Mutations in an antibody Fv against ribosomal protein bS6

The target was small ribosomal subunit protein bS6 from Bacillota: MGAKKASRRPKLGGANMKKYEIMYILNATLEETARKEEVSKLQSILEKNGAKVTDTKEWGVKDLAYPIKKQSKGYYVVLKVSAEAASLKEFDRLAKLDTNVIRHLITVDQD

The starting binder was an Fv, its heavy chain (HC) and light chain (LC) each numbered sequentially: VH: QVQLQESGPGLVKPSQTLSLTCSFSGFSLSTYGVGVGWIRQPSGKGLEWLAHIDWDDNKRYNPSLKSRLTISKDTSKNQVSLKITSVTAADTAVYFCARGVGKGIPLSSWGQGTLVTVSS VL: DIQMTQSTSSLSASVGDRVTITCRASQSVDHALNWYQQKPGKAVKLLIRWTFALASGVPSRFSGSGSGTDYTLTISSLQQEDFATYFCQQYDSLPPTFGQGTKLEIK

Predicted starting complex, target first:
């Protein structure tokens, strides 16, 4: 894991850090405990890879106006992060594999 | 400060290839999540998305025009180019380039546009 | 392609009015919807992304709402500088497509 120092891959001091906004949508049928664990897991992916989560807004359950993957509702979370590309690539990869994540979007934050 | 500027030929004859260049500053195509897209607007008409190219060299084209479009980038020069082959009068429009910020789609900053007229 | 329809092509209003502009998608776009403002001779300006999120520098009188196929842009108290053409754009699927625009004019 992260112990490999391969890790010239996040650079201390944040020289390559940029601001991003990440929205993700969780399965709304998750119980509160499981939802909190999932939010924590996703945040840990970012932080373990050198990102700094600077704001978290949980927008809560919203209707999906048409089912996405058989889901009619989703739990929306929006993060503000400061991150290098490697942190975002790993988050993107793992979020795609996570069956509790219905959808995610990574957007470069506005200047 | 993010700025984009389109350059193009102004006038192109039918059946020729239209070449457009987007020169930009204030951001880099090496930044994760960033792309540059092309949009056009015929006079008095709506906007039509044409293509984009992202930081990871993924290229996306409007399927209705895909056979005629080629997008490319030169990251070191901060430039993106679009070619449209076999032009007709229907290709007369103002052409915009724009910075995309969510894998090239939300178009956060736009150039002012360049008019291209296809006329014999 | 997902067709985006703005049923009102032109809307007249006065400074101070509350204005609502609508956009309908031919299928659900699941909040993947942006709003843009265009004035003659000016660069197009991103107002709202993800249905709800104001872009940087956009005044708080602008807001977005909607879900599924039906989306709205609201200007709570119209200002002189808000007279422009407004476009919605979906980005749920390729190609991203725009509504044909709603021109907001002085009454």
């Amino acid at each position: 894991m992260g112990a490999k120092k391969a890790s010239r891959r996040p650079k201390l001091g944040g020289a390559n850090m940029k601001k991003y906004e990440i929205m993700y949508i969780l399965n709304a049928t998750l119980e509160e405990t499981a939802r909190k664990e999932e939010v924590s897991k996703l945040q840990s992916i970012l932080e373990k890879n050198g990102a700094k989560v600077t704001d978290t807004k949980e927008w809560g359950v919203k209707d999906l106006a048409y089912p996405i993957k058989k889901q009619s509702k989703g739990y929306y979370v929006v993060l503000k992060v400061s991150a290098e590309a490697a942190s975002l690539k790993e988050f993107d990869r793992l979020a795609k594999l996570d069956t509790n994540v219905i959808r995610h979007l990574i957007t470069v934050d506005q200047d | 400060q993010v700025q984009l500027q389109e350059s193009g030929p102004g006038l192109v004859k039918p059946s020729q290839t239209l070449s457009l260049t987007c020169s930009f500053s204030g951001f880099s195509l090496s930044t994760y999540g960033v792309g540059v897209g092309w949009i056009r607007q015929p006079s008095g008409k709506g906007l039509e998305w044409l293509a984009h190219i992202d930081w990871d060299d993924n290229k996306r084209y409007n399927p209705s025009l895909k056979s005629r479009l080629t997008i490319s980038k030169d990251t070191s020069k901060n430039q993106v180019s679009l070619k449209i082959t076999s032009v007709t009068a229907a290709d007369t429009a103002v052409y915009f380039c724009a910075r995309g910020v969510g894998k090239g789609i939300p178009l956060s900053s736009w150039g002012q546009g360049t008019l291209v007229t296809v006329s014999s | 392609d997902i067709q985006m329809t703005q049923s009102t092509s032109s809307l007249s209003a006065s400074v101070g009015d509350r204005v609502t502009i609508t956009c309908r998608a031919s299928q659900s776009v699941d909040h993947a919807l942006n709003w843009y403002q265009q004035k003659p001779g000016k660069a197009v300006k991103l107002l709202i992304r993800w249905t709800f999120a104001l872009a940087s520098g956009v005044p708080s009188r602008f807001s977005g709402s909607g879900s599924g196929t039906d989306y709205t842009l609201t200007i709570s108290s119209l200002q002189q500088e808000d007279f422009a053409t407004y476009f919605c754009q979906q980005y749920d699927s390729l190609p991203p497509t725009f509504g044909q625009g709603t021109k907001l004019e002085i009454k």

All structures and binding effects here were predicted by computation, and none was measured.

The first variant combined LC His31→Arg in CDR-L1 with LC Phe52→Lys in CDR-L2. The starting design had no reliable pose on the target, so neither original residue had assignable contacts. Modelled with the target, the variant seemed a weaker binder, and the start remained the incumbent, the best design so far. The two new positive side chains could not be placed either.

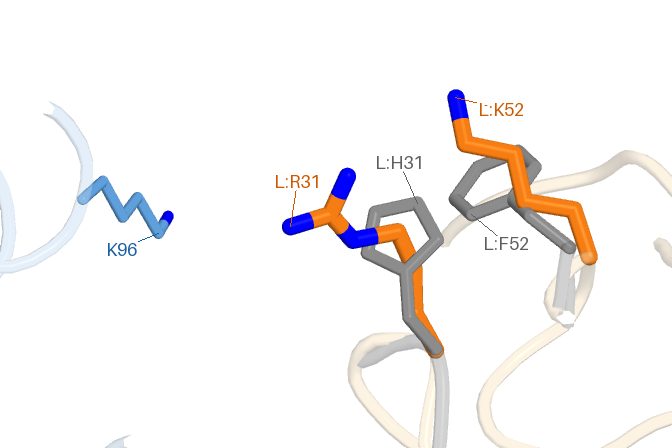
LC His31→Arg and LC Phe52→Lys are overlaid with target Lys96, with old side chains gray, new ones orange and target residues blue. Here and below, any dashes link polar atoms that lie close in one sampled model; the description keeps to bonds found in a majority of the models.

HC Val101→Ile and HC Gly102→His enlarged neighbouring CDR-H3 residues whose partners were unknown. Predicted affinity was lower than the incumbent's. The pose stayed uncertain and offered no explanation.

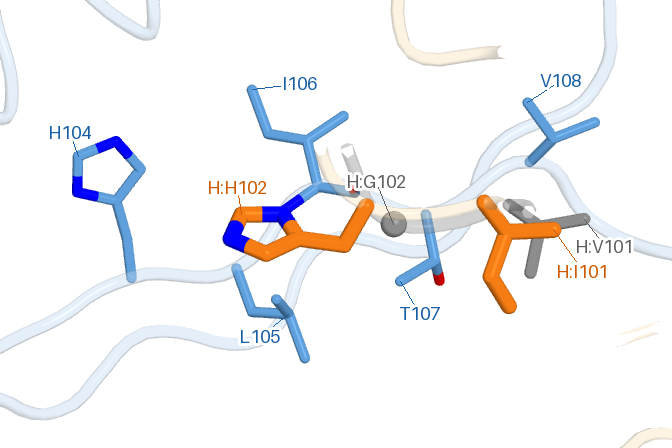
HC Val101→Ile and HC Gly102→His are shown with target residues His104 through Val108.

HC Tyr32→Glu in CDR-H1 came with HC Lys103→Trp in CDR-H3, again at sites without defined contacts. With both in place, the binder was expected to hold the target more loosely. No dependable complex emerged to distinguish the effect of the acid from that of the indole.

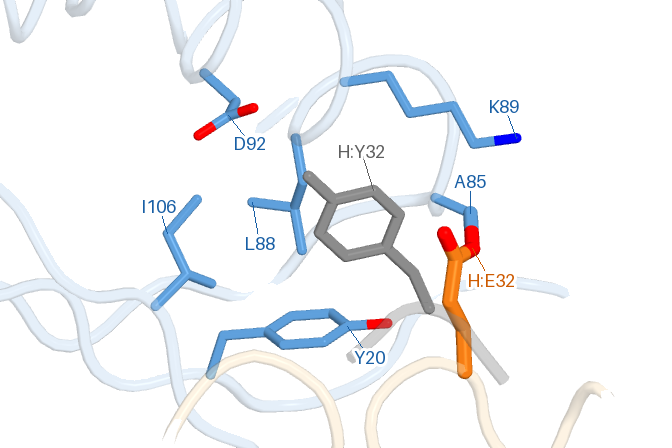
HC Tyr32→Glu is shown with target Tyr20, Leu88, Lys89 and Asp92.

HC Tyr32→Lys put a positive charge at the same unplaced CDR-H1 site, while LC Asp92→Ser removed a negative one from CDR-L3. For this pair, the prediction was looser binding. How the variant met the target remained unclear.

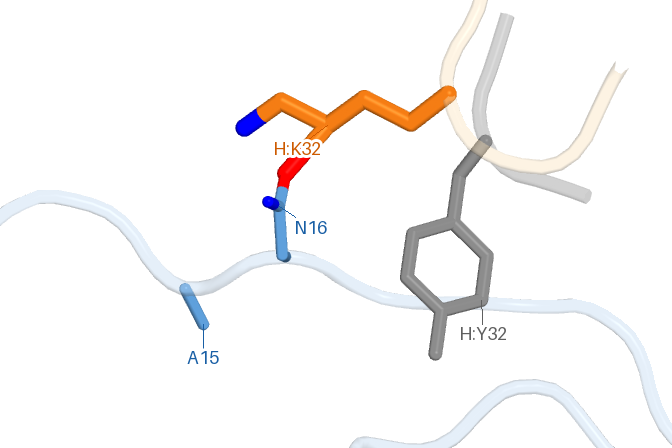
HC Tyr32→Lys is overlaid with target Ala15 and Asn16.

HC Val101→Leu and HC Ser108→His added bulk at two CDR-H3 positions with no established partners. Taken together, they appeared to disfavor binding in the model. Without a settled pose, the cause could not be traced.

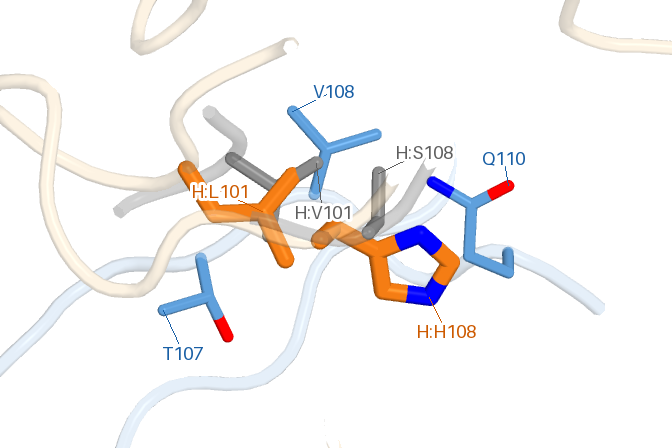
HC Val101→Leu and HC Ser108→His are shown with target Thr107, Val108 and Gln110.

HC Tyr32→Phe removed only the hydroxyl from the still unplaced tyrosine. This variant was expected to bind more weakly than the incumbent. The hydroxyl therefore seemed useful, although no reliable structure showed why.

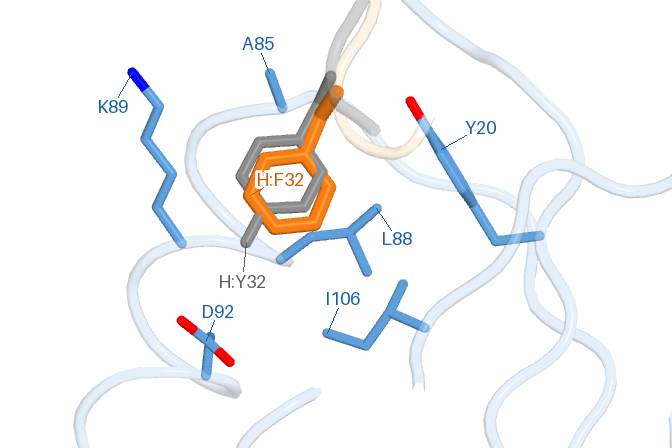
HC Tyr32→Phe is shown with target Tyr20, Ala85, Leu88 and Lys89.

HC Gly33→Leu in CDR-H1 and LC His31→Phe put hydrophobic side chains at two sites with undefined contacts. In the modelled complex, the variant seemed a stronger binder, and it became the incumbent. It had a well-defined pose, with HC Leu33 against target Tyr20 and Ile106, and LC Phe31 against target Ile25, Leu64 and Tyr76. Covering these nonpolar patches probably anchored the Fv, though neither mutation could be credited separately.

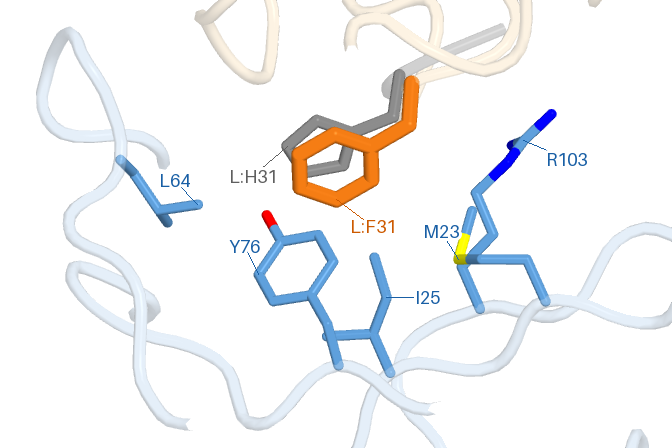
LC His31→Phe is overlaid with target Ile25, Leu64 and Tyr76.

HC Tyr32→Leu was paired with HC Ser108→Asp. The tyrosine had rested against target Tyr20, Ala85, Leu88 and Lys89, its backbone hydrogen-bonded to that Tyr20, while the serine had hydrogen-bonded to target Gln110. Computed affinity fell far below the incumbent's. The pose became uncertain, perhaps through lost aromatic packing, an acid placed near the target's acidic tail, or both.

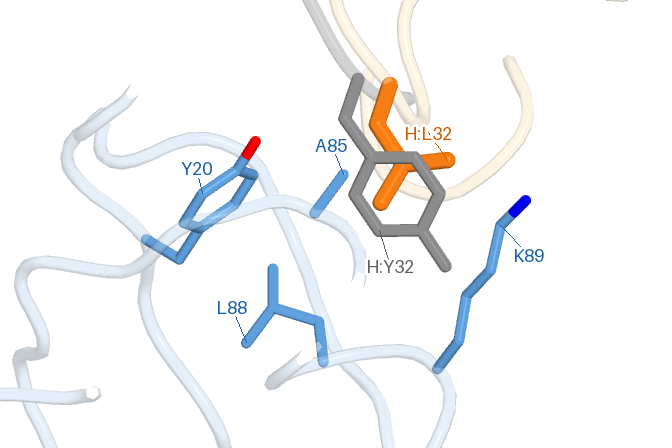
HC Tyr32→Leu is shown with target Tyr20, Ala85, Leu88 and Lys89.

HC Leu33→Phe enlarged the residue touching target Tyr20 and Ile106, and LC Phe31→Tyr added a hydroxyl to the ring touching target Ile25, Leu64 and Tyr76. Once both were made, predicted binding was far looser. The Fv no longer docked reliably. The first patch may have lacked room for a ring, or the second may have resisted a polar group.

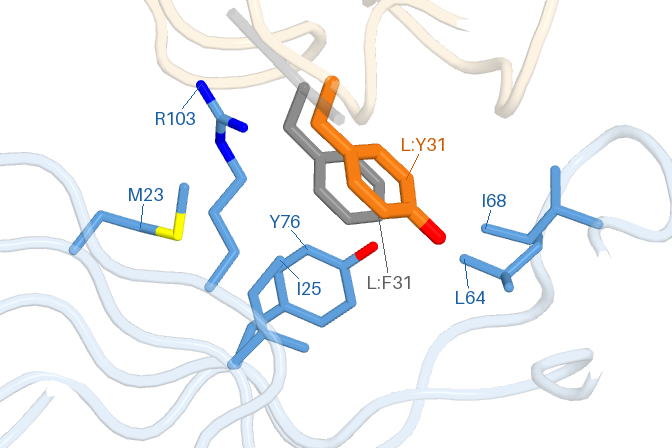
LC Phe31→Tyr is overlaid with target Ile25, Leu64 and Tyr76.

HC Tyr32→Ile removed the ring lying against target Tyr20 and the nearby helix, and LC Phe52→Glu removed one lying against target Trp59. For this combination, the model gave far looser binding. No trustworthy pose remained, plausibly because a branched aliphatic group and a carboxylate were poor substitutes for aromatic surfaces, though either might have been responsible.

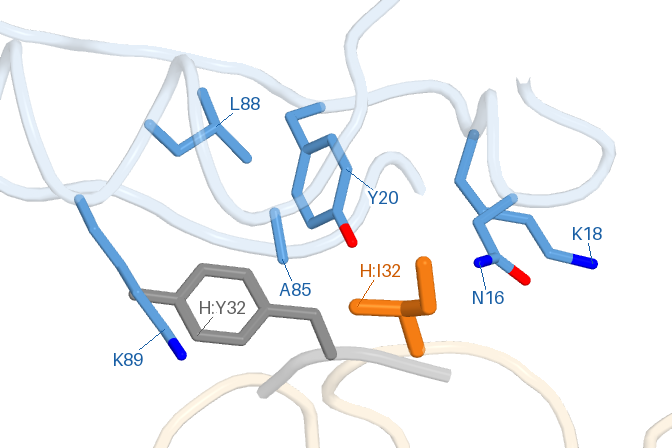
HC Tyr32→Ile is overlaid with target Tyr20, Ala85, Leu88 and Lys89.

HC Val34→Met in CDR-H1 accompanied HC Lys103→Arg. The valine had touched target Val108, and the lysine had sat near the like charge of target Lys96. Taken as a pair, the mutations appeared to strongly disfavor modelled binding. New contacts could not be assigned. Methionine may have been too long for the site, while arginine would have left any repulsion unrelieved.

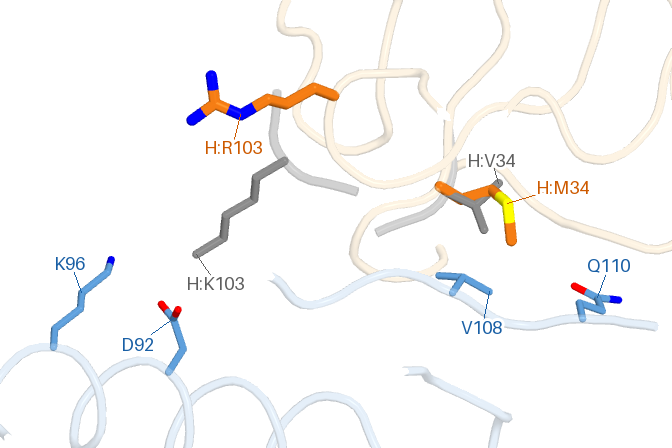
HC Val34→Met and HC Lys103→Arg are shown with target Lys96 and Val108.

LC Asp30→Lys reversed the charge of a CDR-L1 residue that had engaged target Arg103 through a salt bridge, packing and a backbone hydrogen bond. The variant was expected to bind about on par with the incumbent and was not kept. Lysine lost the salt bridge but preserved the other two interactions, and HC Val101 gained contact with target Thr107. The charge pair was apparently dispensable, or its loss was offset.

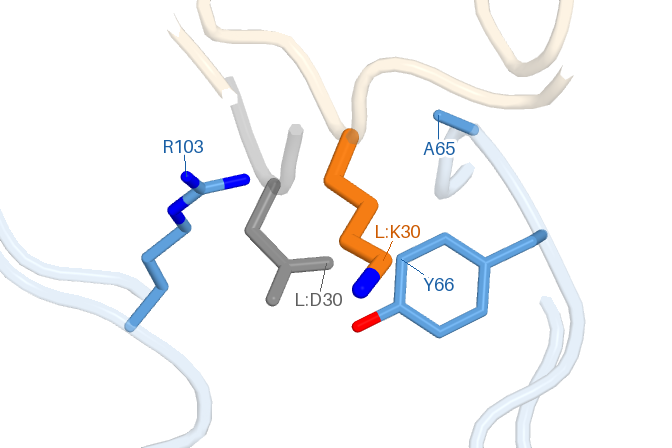
LC Asp30→Lys is shown with target Ala65, Tyr66 and Arg103.

HC Leu107→Gly removed a CDR-H3 side chain that had made no consistent target contact. Modelled in complex, this variant seemed a far stronger binder, and it became the incumbent. The glycine only grazed target Gln110, but HC Arg99 gained a hydrogen bond to the backbone of target Asp109, and HC Val101 settled against target Gln110. The benefit was probably indirect, with less bulk or more backbone freedom letting the loop fit the target's tail.

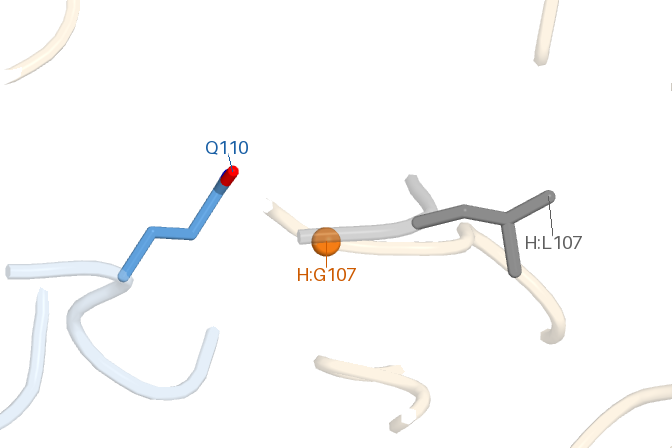
HC Leu107→Gly is overlaid with target Gln110.

HC Gly102→Ser came with LC Ala55→Gln in CDR-L2. The glycine had lacked a steady partner, and the alanine had only brushed target Asp111. Predicted affinity was higher, making this variant the incumbent. HC Ser102 hydrogen-bonded to the backbone of target Ile106 and touched target Thr107, while LC Gln55 hydrogen-bonded to target Asp111 and the backbone of target Gln110. Either or both may have helped by reaching polar groups the smaller residues could not.

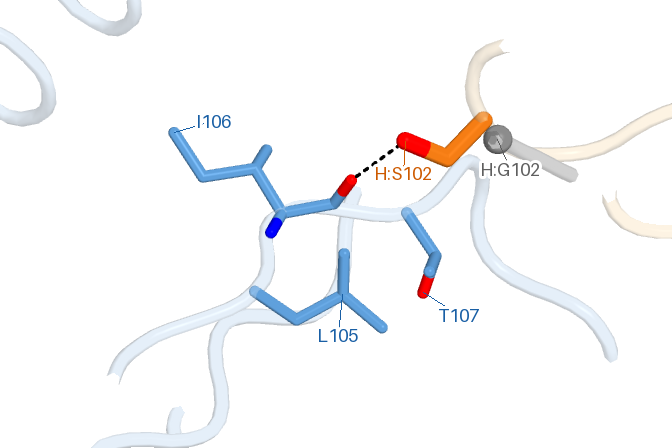
HC Gly102→Ser is shown with target Leu105, Ile106 and Thr107.

HC Tyr32→Trp enlarged the ring resting on target Tyr20, Ala85, Leu88 and Lys89. With it in place, the binder was predicted to hold the target more loosely. Tryptophan kept those partners and added target Ile106, and HC Leu33 reached target Thr107, but the backbone hydrogen bond to target Tyr20 disappeared. The larger ring may have displaced the backbone, costing more than the added packing repaid.

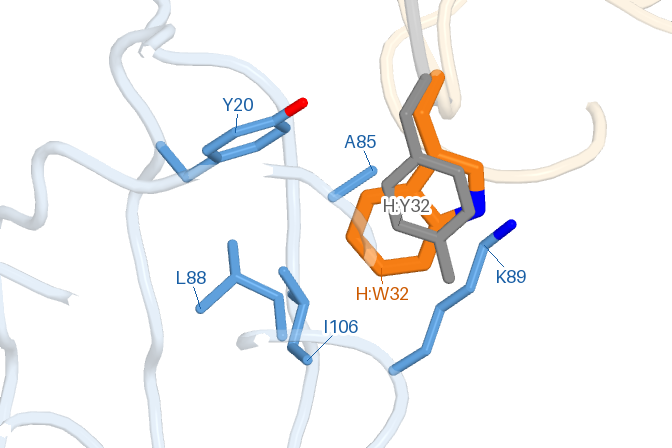
HC Tyr32→Trp is shown with target Tyr20, Leu88, Lys89 and Ile106.

HC Ser108→Asp, now alone, replaced a serine that had hydrogen-bonded with target Gln110, using both its own backbone and the target's. The variant was expected to bind far more weakly than the incumbent. Aspartate scarcely reached that glutamine, and HC Val101 lost contact with it. HC Arg99 also lost its bond to target Asp109, and LC Arg49 its salt bridge to target Asp111. Repulsion from those two target aspartates probably loosened the whole tail.

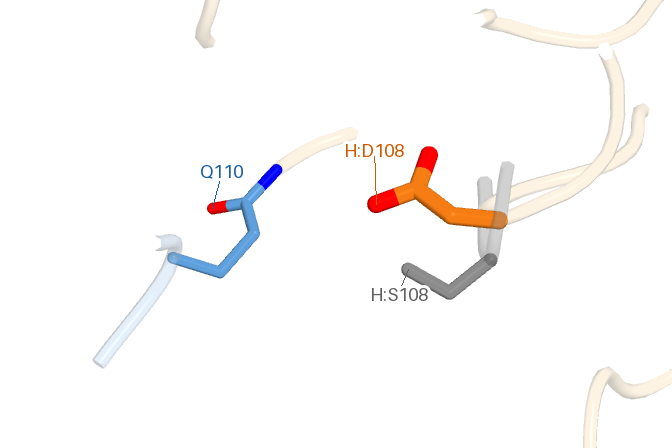
HC Ser108→Asp is overlaid with target Gln110.

The best design, predicted to bind far better than the start, carried HC Gly33→Leu, HC Gly102→Ser, HC Leu107→Gly, LC His31→Phe and LC Ala55→Gln: VH: QVQLQESGPGLVKPSQTLSLTCSFSGFSLSTYLVGVGWIRQPSGKGLEWLAHIDWDDNKRYNPSLKSRLTISKDTSKNQVSLKITSVTAADTAVYFCARGVSKGIPGSSWGQGTLVTVSS VL: DIQMTQSTSSLSASVGDRVTITCRASQSVDFALNWYQQKPGKAVKLLIRWTFALQSGVPSRFSGSGSGTDYTLTISSLQQEDFATYFCQQYDSLPPTFGQGTKLEIK

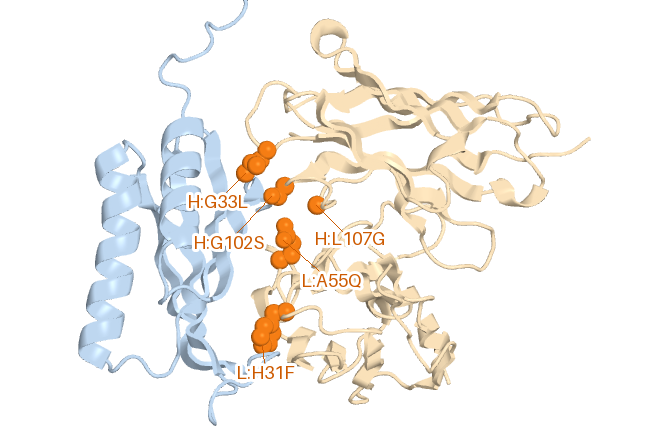
The final complex is shown with the target pale blue, the binder pale orange and the side chains that differ from the start as orange spheres.

Overall, the predictions favored well-fitted hydrophobic cover for the target's strands and adjoining helix. Tyrosine suited HC position 32, beside target Tyr20, better than phenylalanine or tryptophan. Aliphatic HC Leu33 and HC Val34 covered target Ile106 and Val108, respectively. In the final complex, LC Phe31 met target Tyr76, while LC Trp50, LC Tyr91 and HC Ile105 gathered around target Leu105.

The predictions also favored hydrogen bonds along the target's last strand and acidic tail. HC Val101 paired backbone to backbone with target Val108, supported by small polar HC Ser102 and HC Ser108, neutral LC Gln55, and positive HC Arg99 and framework LC Arg49. Glycine at HC position 107 seemed to enable that fit. LC Asp30 and LC Asp92 both formed salt bridges with target Arg103, though the former tolerated charge reversal.

The clearest thing to avoid, in these models, was an acid at HC position 108. Nonaromatic residues at HC position 32, larger ones at HC positions 33 and 34, and more polar ones at LC positions 31 and 52 also fared poorly, but only in paired mutations, so those warnings were less certain.